The target is a DUF4274 domain-containing protein from Alphaproteobacteria.

Target sequence: MDTAGTMELEPDYRRLKAAWELGYRNREDALHLLFLAWMHWADPPFVTGMTDDPDAENLWLAIFSYFDGEDSADAEFLHVAGLMACIFPWGLGDEVEWASRATRMKERSLDLKPDGFSPEDFLGRSDYGDYFAHQARVSAAQ

Starting binder sequence: SVAEDFRRQSEEDLRRARERVARAKREYLRPEVQERLTGAEEALDQIEDLVNRALARGLDDVIRIVDRAVERRLIRFQRQLDRLLS

Predicted complex (target, then binder):
């Protein structure tokens, strides 16, 4: 029996996707759904344990547009969407374009929140929080 | 350098993961396990491609971001492999 949180991605994705399809627009849920949609193409199925969903890329883009994309006033959205685009720019479309957009989103996020984000900002926020808390860590070996 | 440390760590982690999958393919002969292990090999190929693309971009800040993403992917990979082989 697997009691680690490794297989919770698929149930959470299905629940949040269903709520989104019914028209619910809670900000926290939308951020989690953005991340979970991204996981469908950004990571291989063996790693995520998620089943294939051909809607996932369009869902990501729909949520991205809901937040006003790179023109958003939401610093956290820009931060996490910018990281997603930085890691897999070729997965979103034209690689050069999306790498440039990732840079602009990161810059705008810092303009809106000059202190940036720390692991503390993501505590207790499920798999979304775990991922971006890990991304926010500063290596002591730098 | 940031890139050299990332390359070295990623190459070692991928090597160990591939050896573990290769050993499992010899040990677990049921067709459904073999199919899952082929999926594991494909996952490692995709992680390696991510590593190589980040190194080719050559920007330290991009490499640090991808390094953290690769670390998390490999941790989850090992958990999934543990579950498959238990």
């Amino acid at each position: 029996m697997d009691t680690a949180g490794t297989m919770e991605l698929e149930p959470d994705y299905r629940r949040l996707k269903a709520a989104w399809e019914l028209g619910y627009r809670n900000r926290e849920d939308a951020l989690h759904l953005l991340f979970l949609a991204w996981m469908h193409w950004a990571d291989p199925p063996f790693v995520t344990g998620m089943t294939d969903d051909p809607d996932a890329e369009n869902l990501w883009l729909a949520i991205f547009s809901y937040f006003d994309g790179e023109d958003s006033a939401d610093a956290e959205f820009l931060h996490v969407a910018g990281l997603m685009a930085c890691i897999f720019p070729w997965g979103l479309g034209d690689e050069v374009e999306w790498a440039s957009r990732a840079t602009r989103m990161k810059e705008r996020s810092l303009d809106l929140k000059p202190d940036g984000f720390s692991p503390e900002d993501f505590l207790g926020r499920s798999d979304y929080g775990d991922y971006f808390a890990h991304q926010a860590r500063v290596s002591a070996a730098q | 350098s940031v890139a050299e440390d990332f390359r070295r760590q990623s190459e070692e982690d991928l090597r160990r993961a591939r050896e573990r999958v290769a050993r499992a393919k010899r040990e677990y002969l049921r067709p459904e396990v073999q199919e899952r292990l082929t999926g594991a090999e494909e996952a490692l190929d995709q992680i390696e491609d991510l590593v190589n693309r980040a190194l080719a971009r050559g920007l330290d800040d991009v490499i640090r971001i991808v390094d953290r993403a690769v670390e998390r992917r490999l941790i989850r990979f090992q958990r999934q492999l543990d579950r498959l082989l238990s």

All structures and binding outcomes described here are computed predictions, not measurements.

## Mutant 1

Engineered into the starting binder, A to I at position 43, R to Y at 53 and Q to W at 80 are predicted to loosen binding greatly. Originally, A43 meets target P44, R53 pairs with target E95 beside W90, and Q80 lies against target M7, F46 and V47. The bulkier side chains may not fit, but no reliable pose emerges to show this.

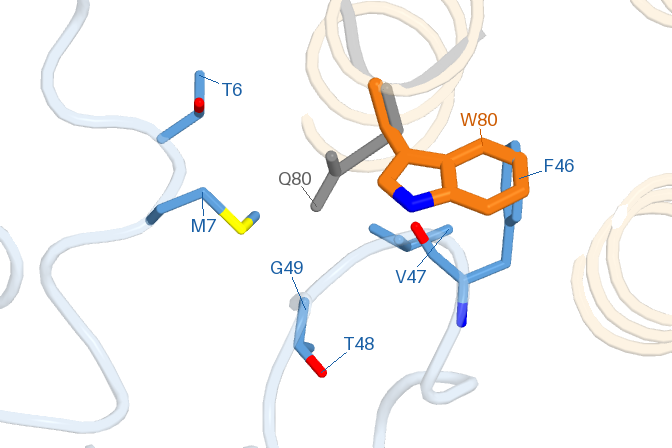
Q to W at 80, overlaid on the earlier pose near target M7, F46 and V47, with the old side chain gray, the new orange and target residues blue. Dashes in these pictures mark polar contacts in a single prediction; a bond that most other predictions lack is treated as absent in the text.

## Mutant 2

Carrying I to Y at position 47, I to T at 65 and Q to R at 80, the binder is expected to attach about as firmly as before. Y47 gains a hydrogen bond to target D43, and R80 bonds to the target backbone at V47 and T48. Lost contacts with target L83 and M7 may offset these gains, and the starting design stays.

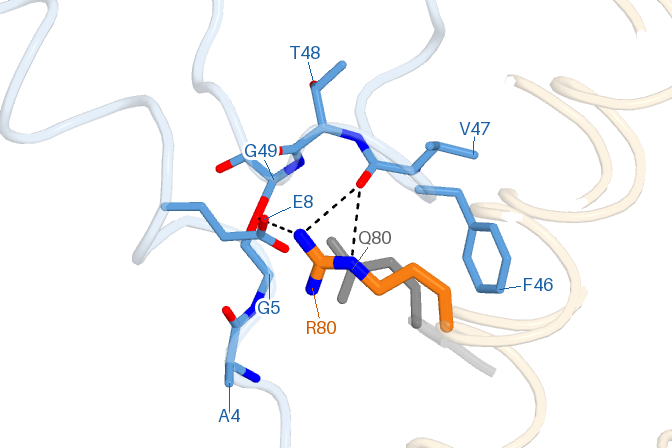
Q to R at 80, near target F46, V47 and T48.

## Mutant 3

The mutant with R to K at position 53, R to M at 76 and Q to D at 80 looks, in prediction, like a far worse binder. It has no dependable pose, so the cause is unclear. Like mutant 1, it alters both R53 and Q80.

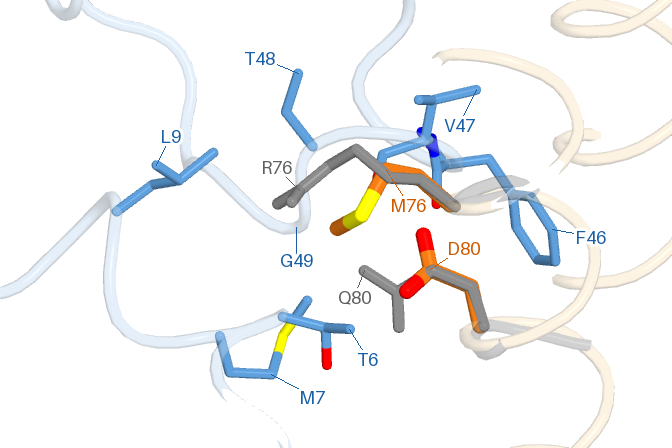
R to M at 76 and Q to D at 80, overlaid on the earlier pose near target M7, F46 and V47.

## Mutant 4

A to N at position 69 and R to Y at 72 produce tighter predicted binding than the starting design. N69 keeps alanine's contact with target I87 and adds a hydrogen bond to target Y131. Y72, like arginine, rests on target Y131 and H134, rings that may suit an aromatic partner. Either replacement could be responsible, and both are carried forward.

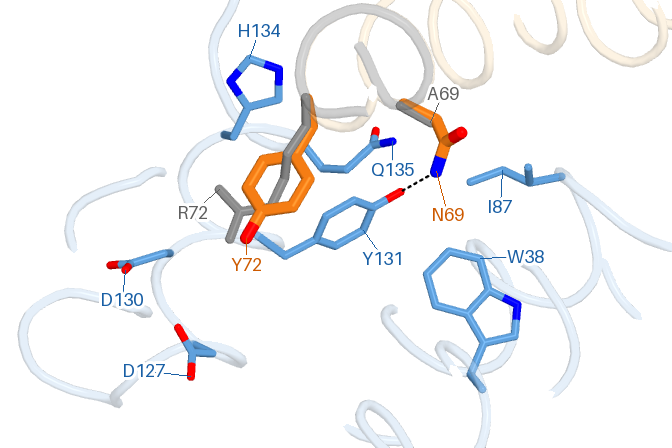
R to Y at 72 and A to N at 69, near target I87, Y131 and H134.

## Mutant 5

If D to Y at position 61, R to A at 76 and L to A at 81 are tested, they should come out level with the best design so far, by prediction. Y61 trades a salt bridge with target K106 for a hydrogen bond to target T103. The alanines nearly lose touch with target V47 and F46, suggesting that the longer side chains are dispensable. None is kept.

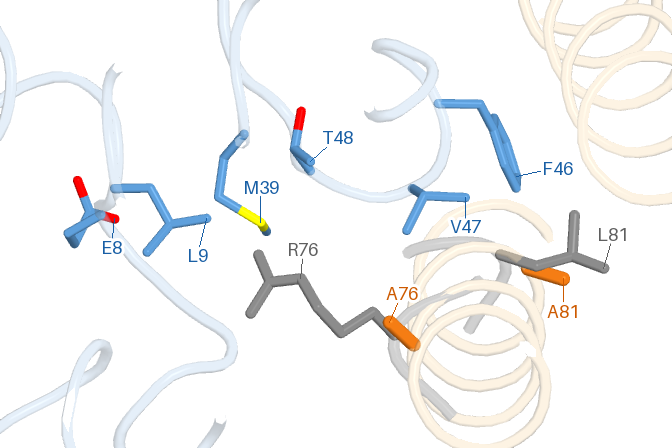
R to A at 76 and L to A at 81, near target F46 and V47.

## Mutant 6

With R to I at position 68, F to M at 77 and L to I at 81 included, the binder is predicted to underperform the best design so far. I68 still touches target Q135 but loses arginine's hydrogen bonds there and at H134. M77 and I81 retain contact with target F46. The missing bonds or the missing aromatic ring could explain the decline.

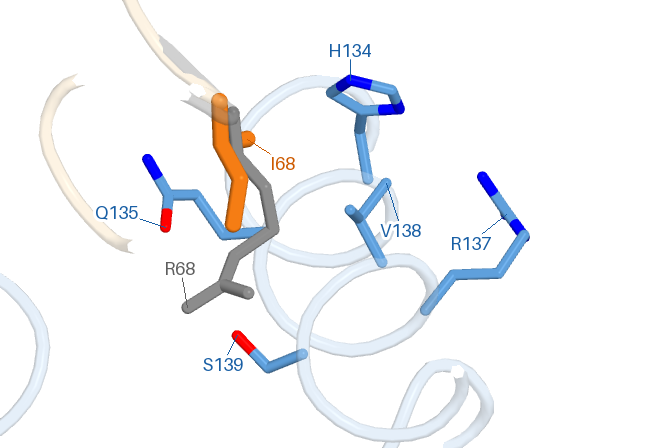
R to I at 68, near target H134, Q135 and V138.

## Mutant 7

Introduced together, I to T at position 65 and S to Q at 86 preserve modelled binding without displacing the best design so far. T65 keeps isoleucine's contacts with target L83, C86 and I87, probably helped by its similar branching. Binder position 86 stays out of regular contact.

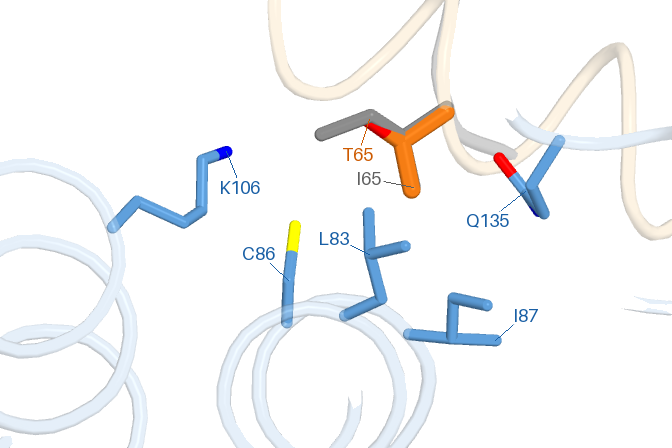
I to T at 65, near target L83, C86 and I87.

## Mutant 8

Carrying D to E at position 61 and I to T at 65, the binder is expected to hold with equal firmness. The longer acid preserves the salt bridge to target K106, and T65 again stands in for isoleucine. Neither is adopted.

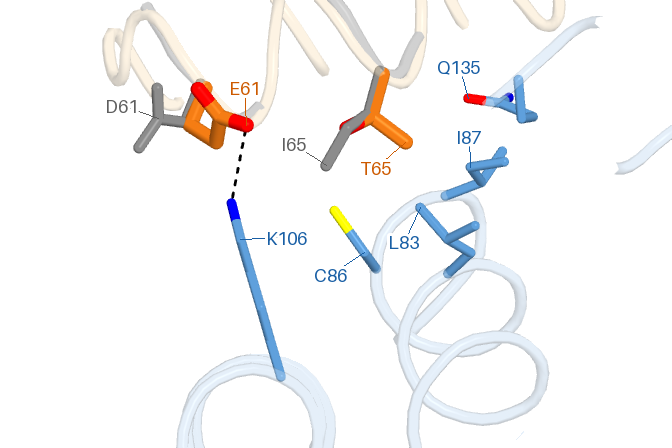
I to T at 65 and D to E at 61, near target C86, I87 and K106.

## Mutant 9

The mutant with E to L at position 71 and R to H at 73 looks neither better nor worse in prediction, and is set aside. L71 still leans on target H134. H73 replaces a salt bridge to target D43 with a hydrogen bond and leaves target W38 and M39, so arginine's charge and reach seem optional here.

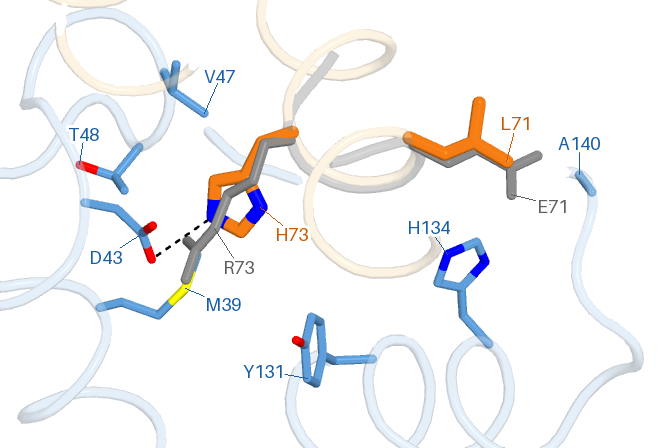
R to H at 73 and E to L at 71, near target D43, V47 and H134.

## Mutant 10

Compared with the best design so far, D to N at position 61 and R to T at 76 give equivalent computed binding and are not retained. N61 loses the bridge to target K106. T76 touches target M7 and V47 but drops arginine's bonds to the target backbone. As in mutant 5, neither charge appears essential.

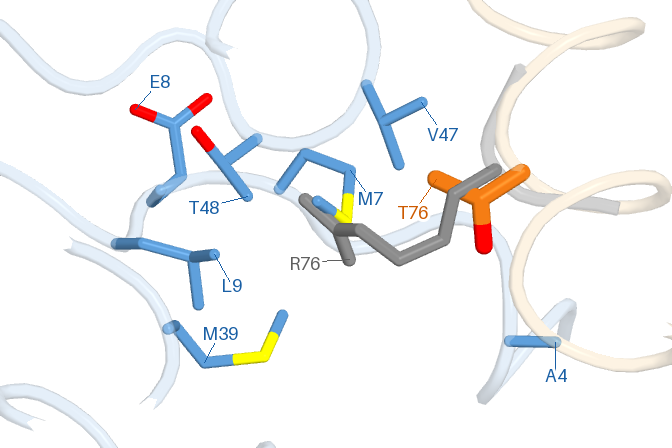
R to T at 76, near target M7, V47 and T48.

## Mutant 11

With F to K at position 77 and L to Y at 81, the binder is predicted to fall far behind the best design so far. Whereas F77 covers target F46 and V47, lysine only grazes F46, and Y81 loses leucine's contact with it. Because alanine is tolerated at 81, putting a charge in place of the ring at 77 is the likelier cause, though tyrosine's bulk may contribute.

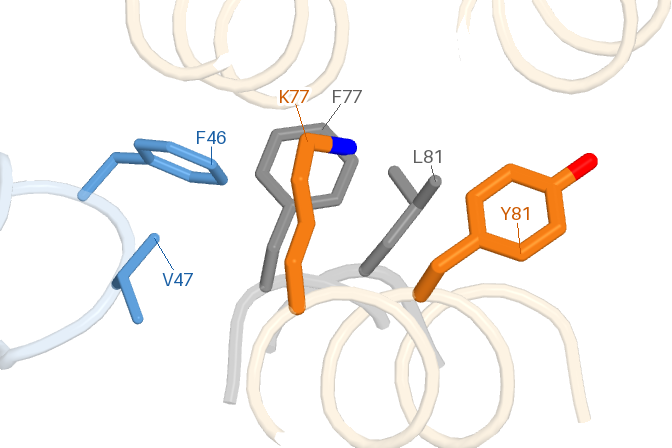
F to K at 77 and L to Y at 81, near target F46 and V47.

## Mutant 12

With I to M at position 65 and R to H at 79, the binder is expected to track the best design so far, which stays. Flexible M65 reaches the same target L83, C86 and I87. Its hydrogen bond to target Q135 uses the binder backbone and so needs no particular side chain. Neither residue at 79 makes lasting contact.

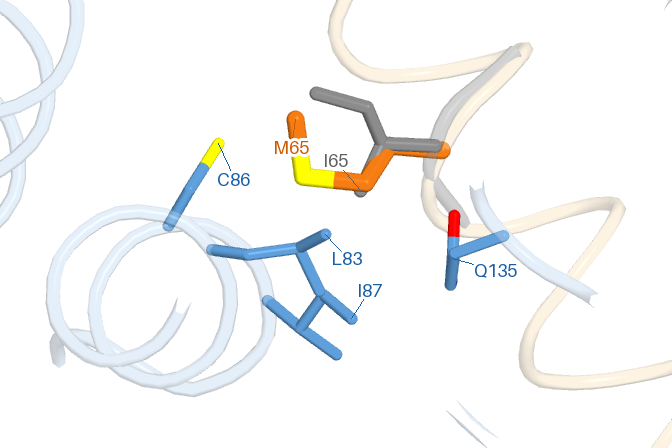
I to M at 65, near target L83, C86, I87 and Q135.

## Mutant 13

Engineered into the best design so far, R to L at position 53 and Y to G at 72 sharply weaken predicted binding. L53 still meets target W90, but G72 abandons target Y131 and H134, and backbone hydrogen bonds from binder I65 and R68 disappear. Glycine may also unsettle the helix, although the two replacements cannot be separated.

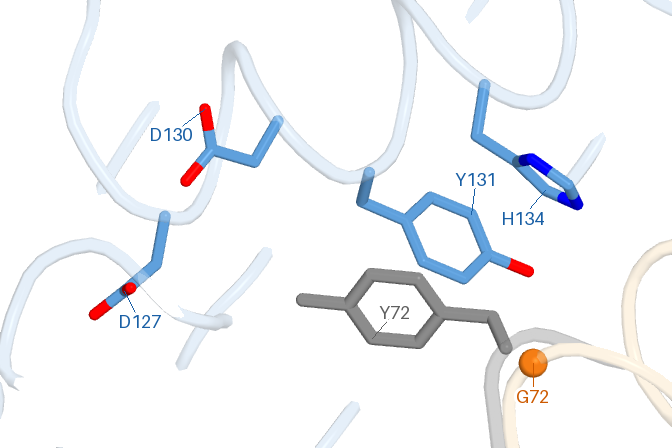
Y to G at 72, near target Y131 and H134.

## Mutant 14

Carrying I to T at position 65, N to A at 69 and R to V at 73, the binder is predicted to attach more firmly. T65 releases target L83, while A69 keeps target I87 but gives up the bond to Y131. V73 sits against target D43 and V47, and binder R76 takes over the salt bridge to D43. Smaller side chains may let the helix settle better, though no single replacement can be credited. All three are carried forward.

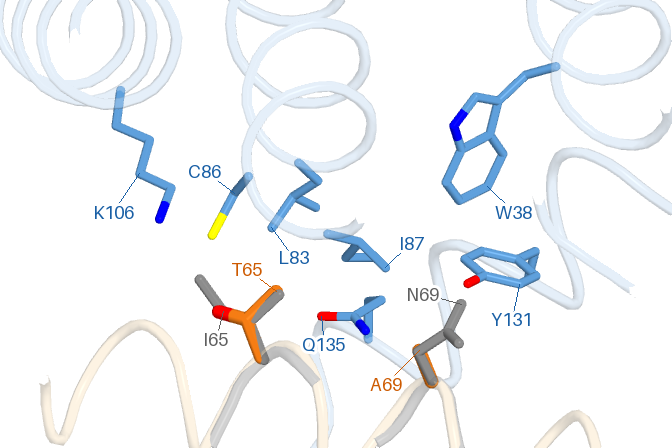
I to T at 65 and N to A at 69, near target C86, I87 and Y131.

## Mutant 15

The mutant with A to K at position 40, L to I at 50 and A to G at 69 looks much worse in prediction than the best design so far. Beforehand, A40 touches target F46, L50 nestles against target I87, F88 and W90, and A69 meets I87. Each replacement could disturb nonpolar packing, but without a trustworthy pose this remains conjecture.

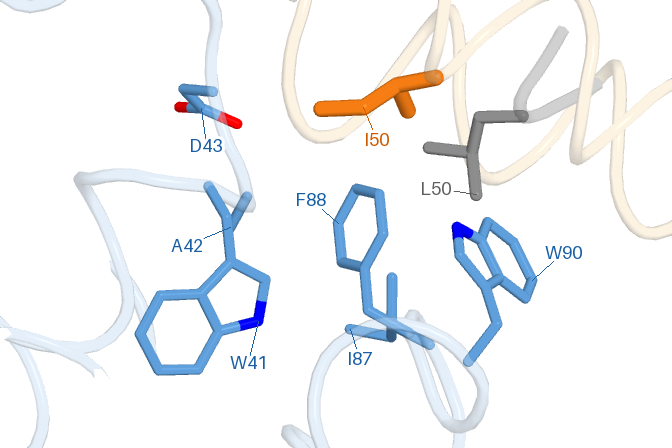
L to I at 50, overlaid on the earlier pose near target I87, F88 and W90.

## Mutant 16

F to I at position 77 and Q to Y at 80 yield looser modelled binding than the best design so far. I77 retains target F46 and V47 but offers less surface than a ring. Y80 reaches target A4 and G5, losing M7 and the hydrogen bond to the V47 backbone. Either change could account for the result.

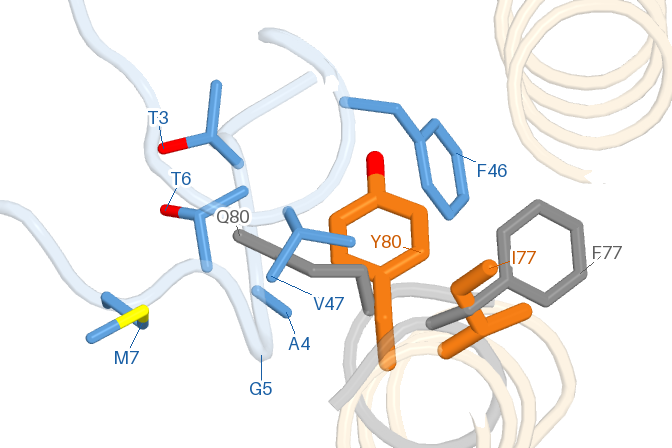
Q to Y at 80 and F to I at 77, near target A4, G5, F46 and V47.

## Mutant 17

If R to E at position 16, Y to G at 72 and R to E at 79 are tested, they are predicted to come out level with the best design so far. Position 16 lies outside the interface, E79 loses a salt bridge to target D2, and G72 surrenders nearly all of tyrosine's contacts. The contacts do not explain this tolerance, which casts suspicion on the replacement of R53 in mutant 13, although the backgrounds differ. None is kept.

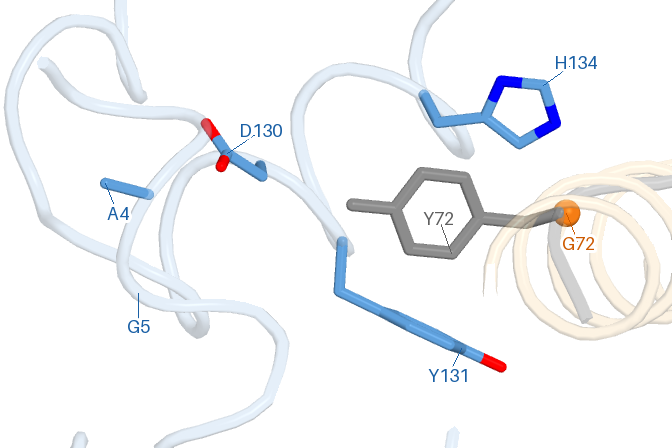
Y to G at 72, near target D130, Y131 and H134.

## The resulting design

The best design overall is mutant 14, predicted to bind far better than the start. It differs by I to T at position 65, R to Y at 72 and R to V at 73.

Final binder sequence: SVAEDFRRQSEEDLRRARERVARAKREYLRPEVQERLTGAEEALDQIEDLVNRALARGLDDVIRTVDRAVEYVLIRFQRQLDRLLS

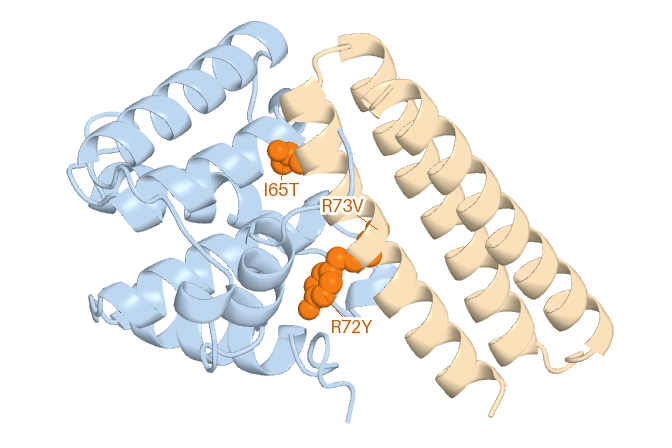
The final complex, with the target pale blue, the binder pale orange and side chains differing from the start as orange spheres.

## What the target wants

The predictions favor nonpolar cover for two target patches. Binder F77 covers F46 and V47, flanked by A40, V73 and Q80, while binder L50, T65 and A69 cover the stretch from C86 to W90. Beside these, binder R53 lies on target W90, R68 hydrogen-bonds to target H134 and Q135, and Y72 meets target Y131 and H134.

The favored choices are phenylalanine at 77, leucine at 50, arginine at 53 and 68, glutamine or arginine at 80, and compact side chains at 69 and 73. Tyrosine at 72 accompanies a predicted gain but is not always needed. Positions 61, 65 and 76 accept several side chains, and individual salt bridges often seem expendable.

The predictions argue against replacing F77 or R53, or placing an aromatic or acidic residue at 80. Every such mutant fares worse, although each also carries other replacements.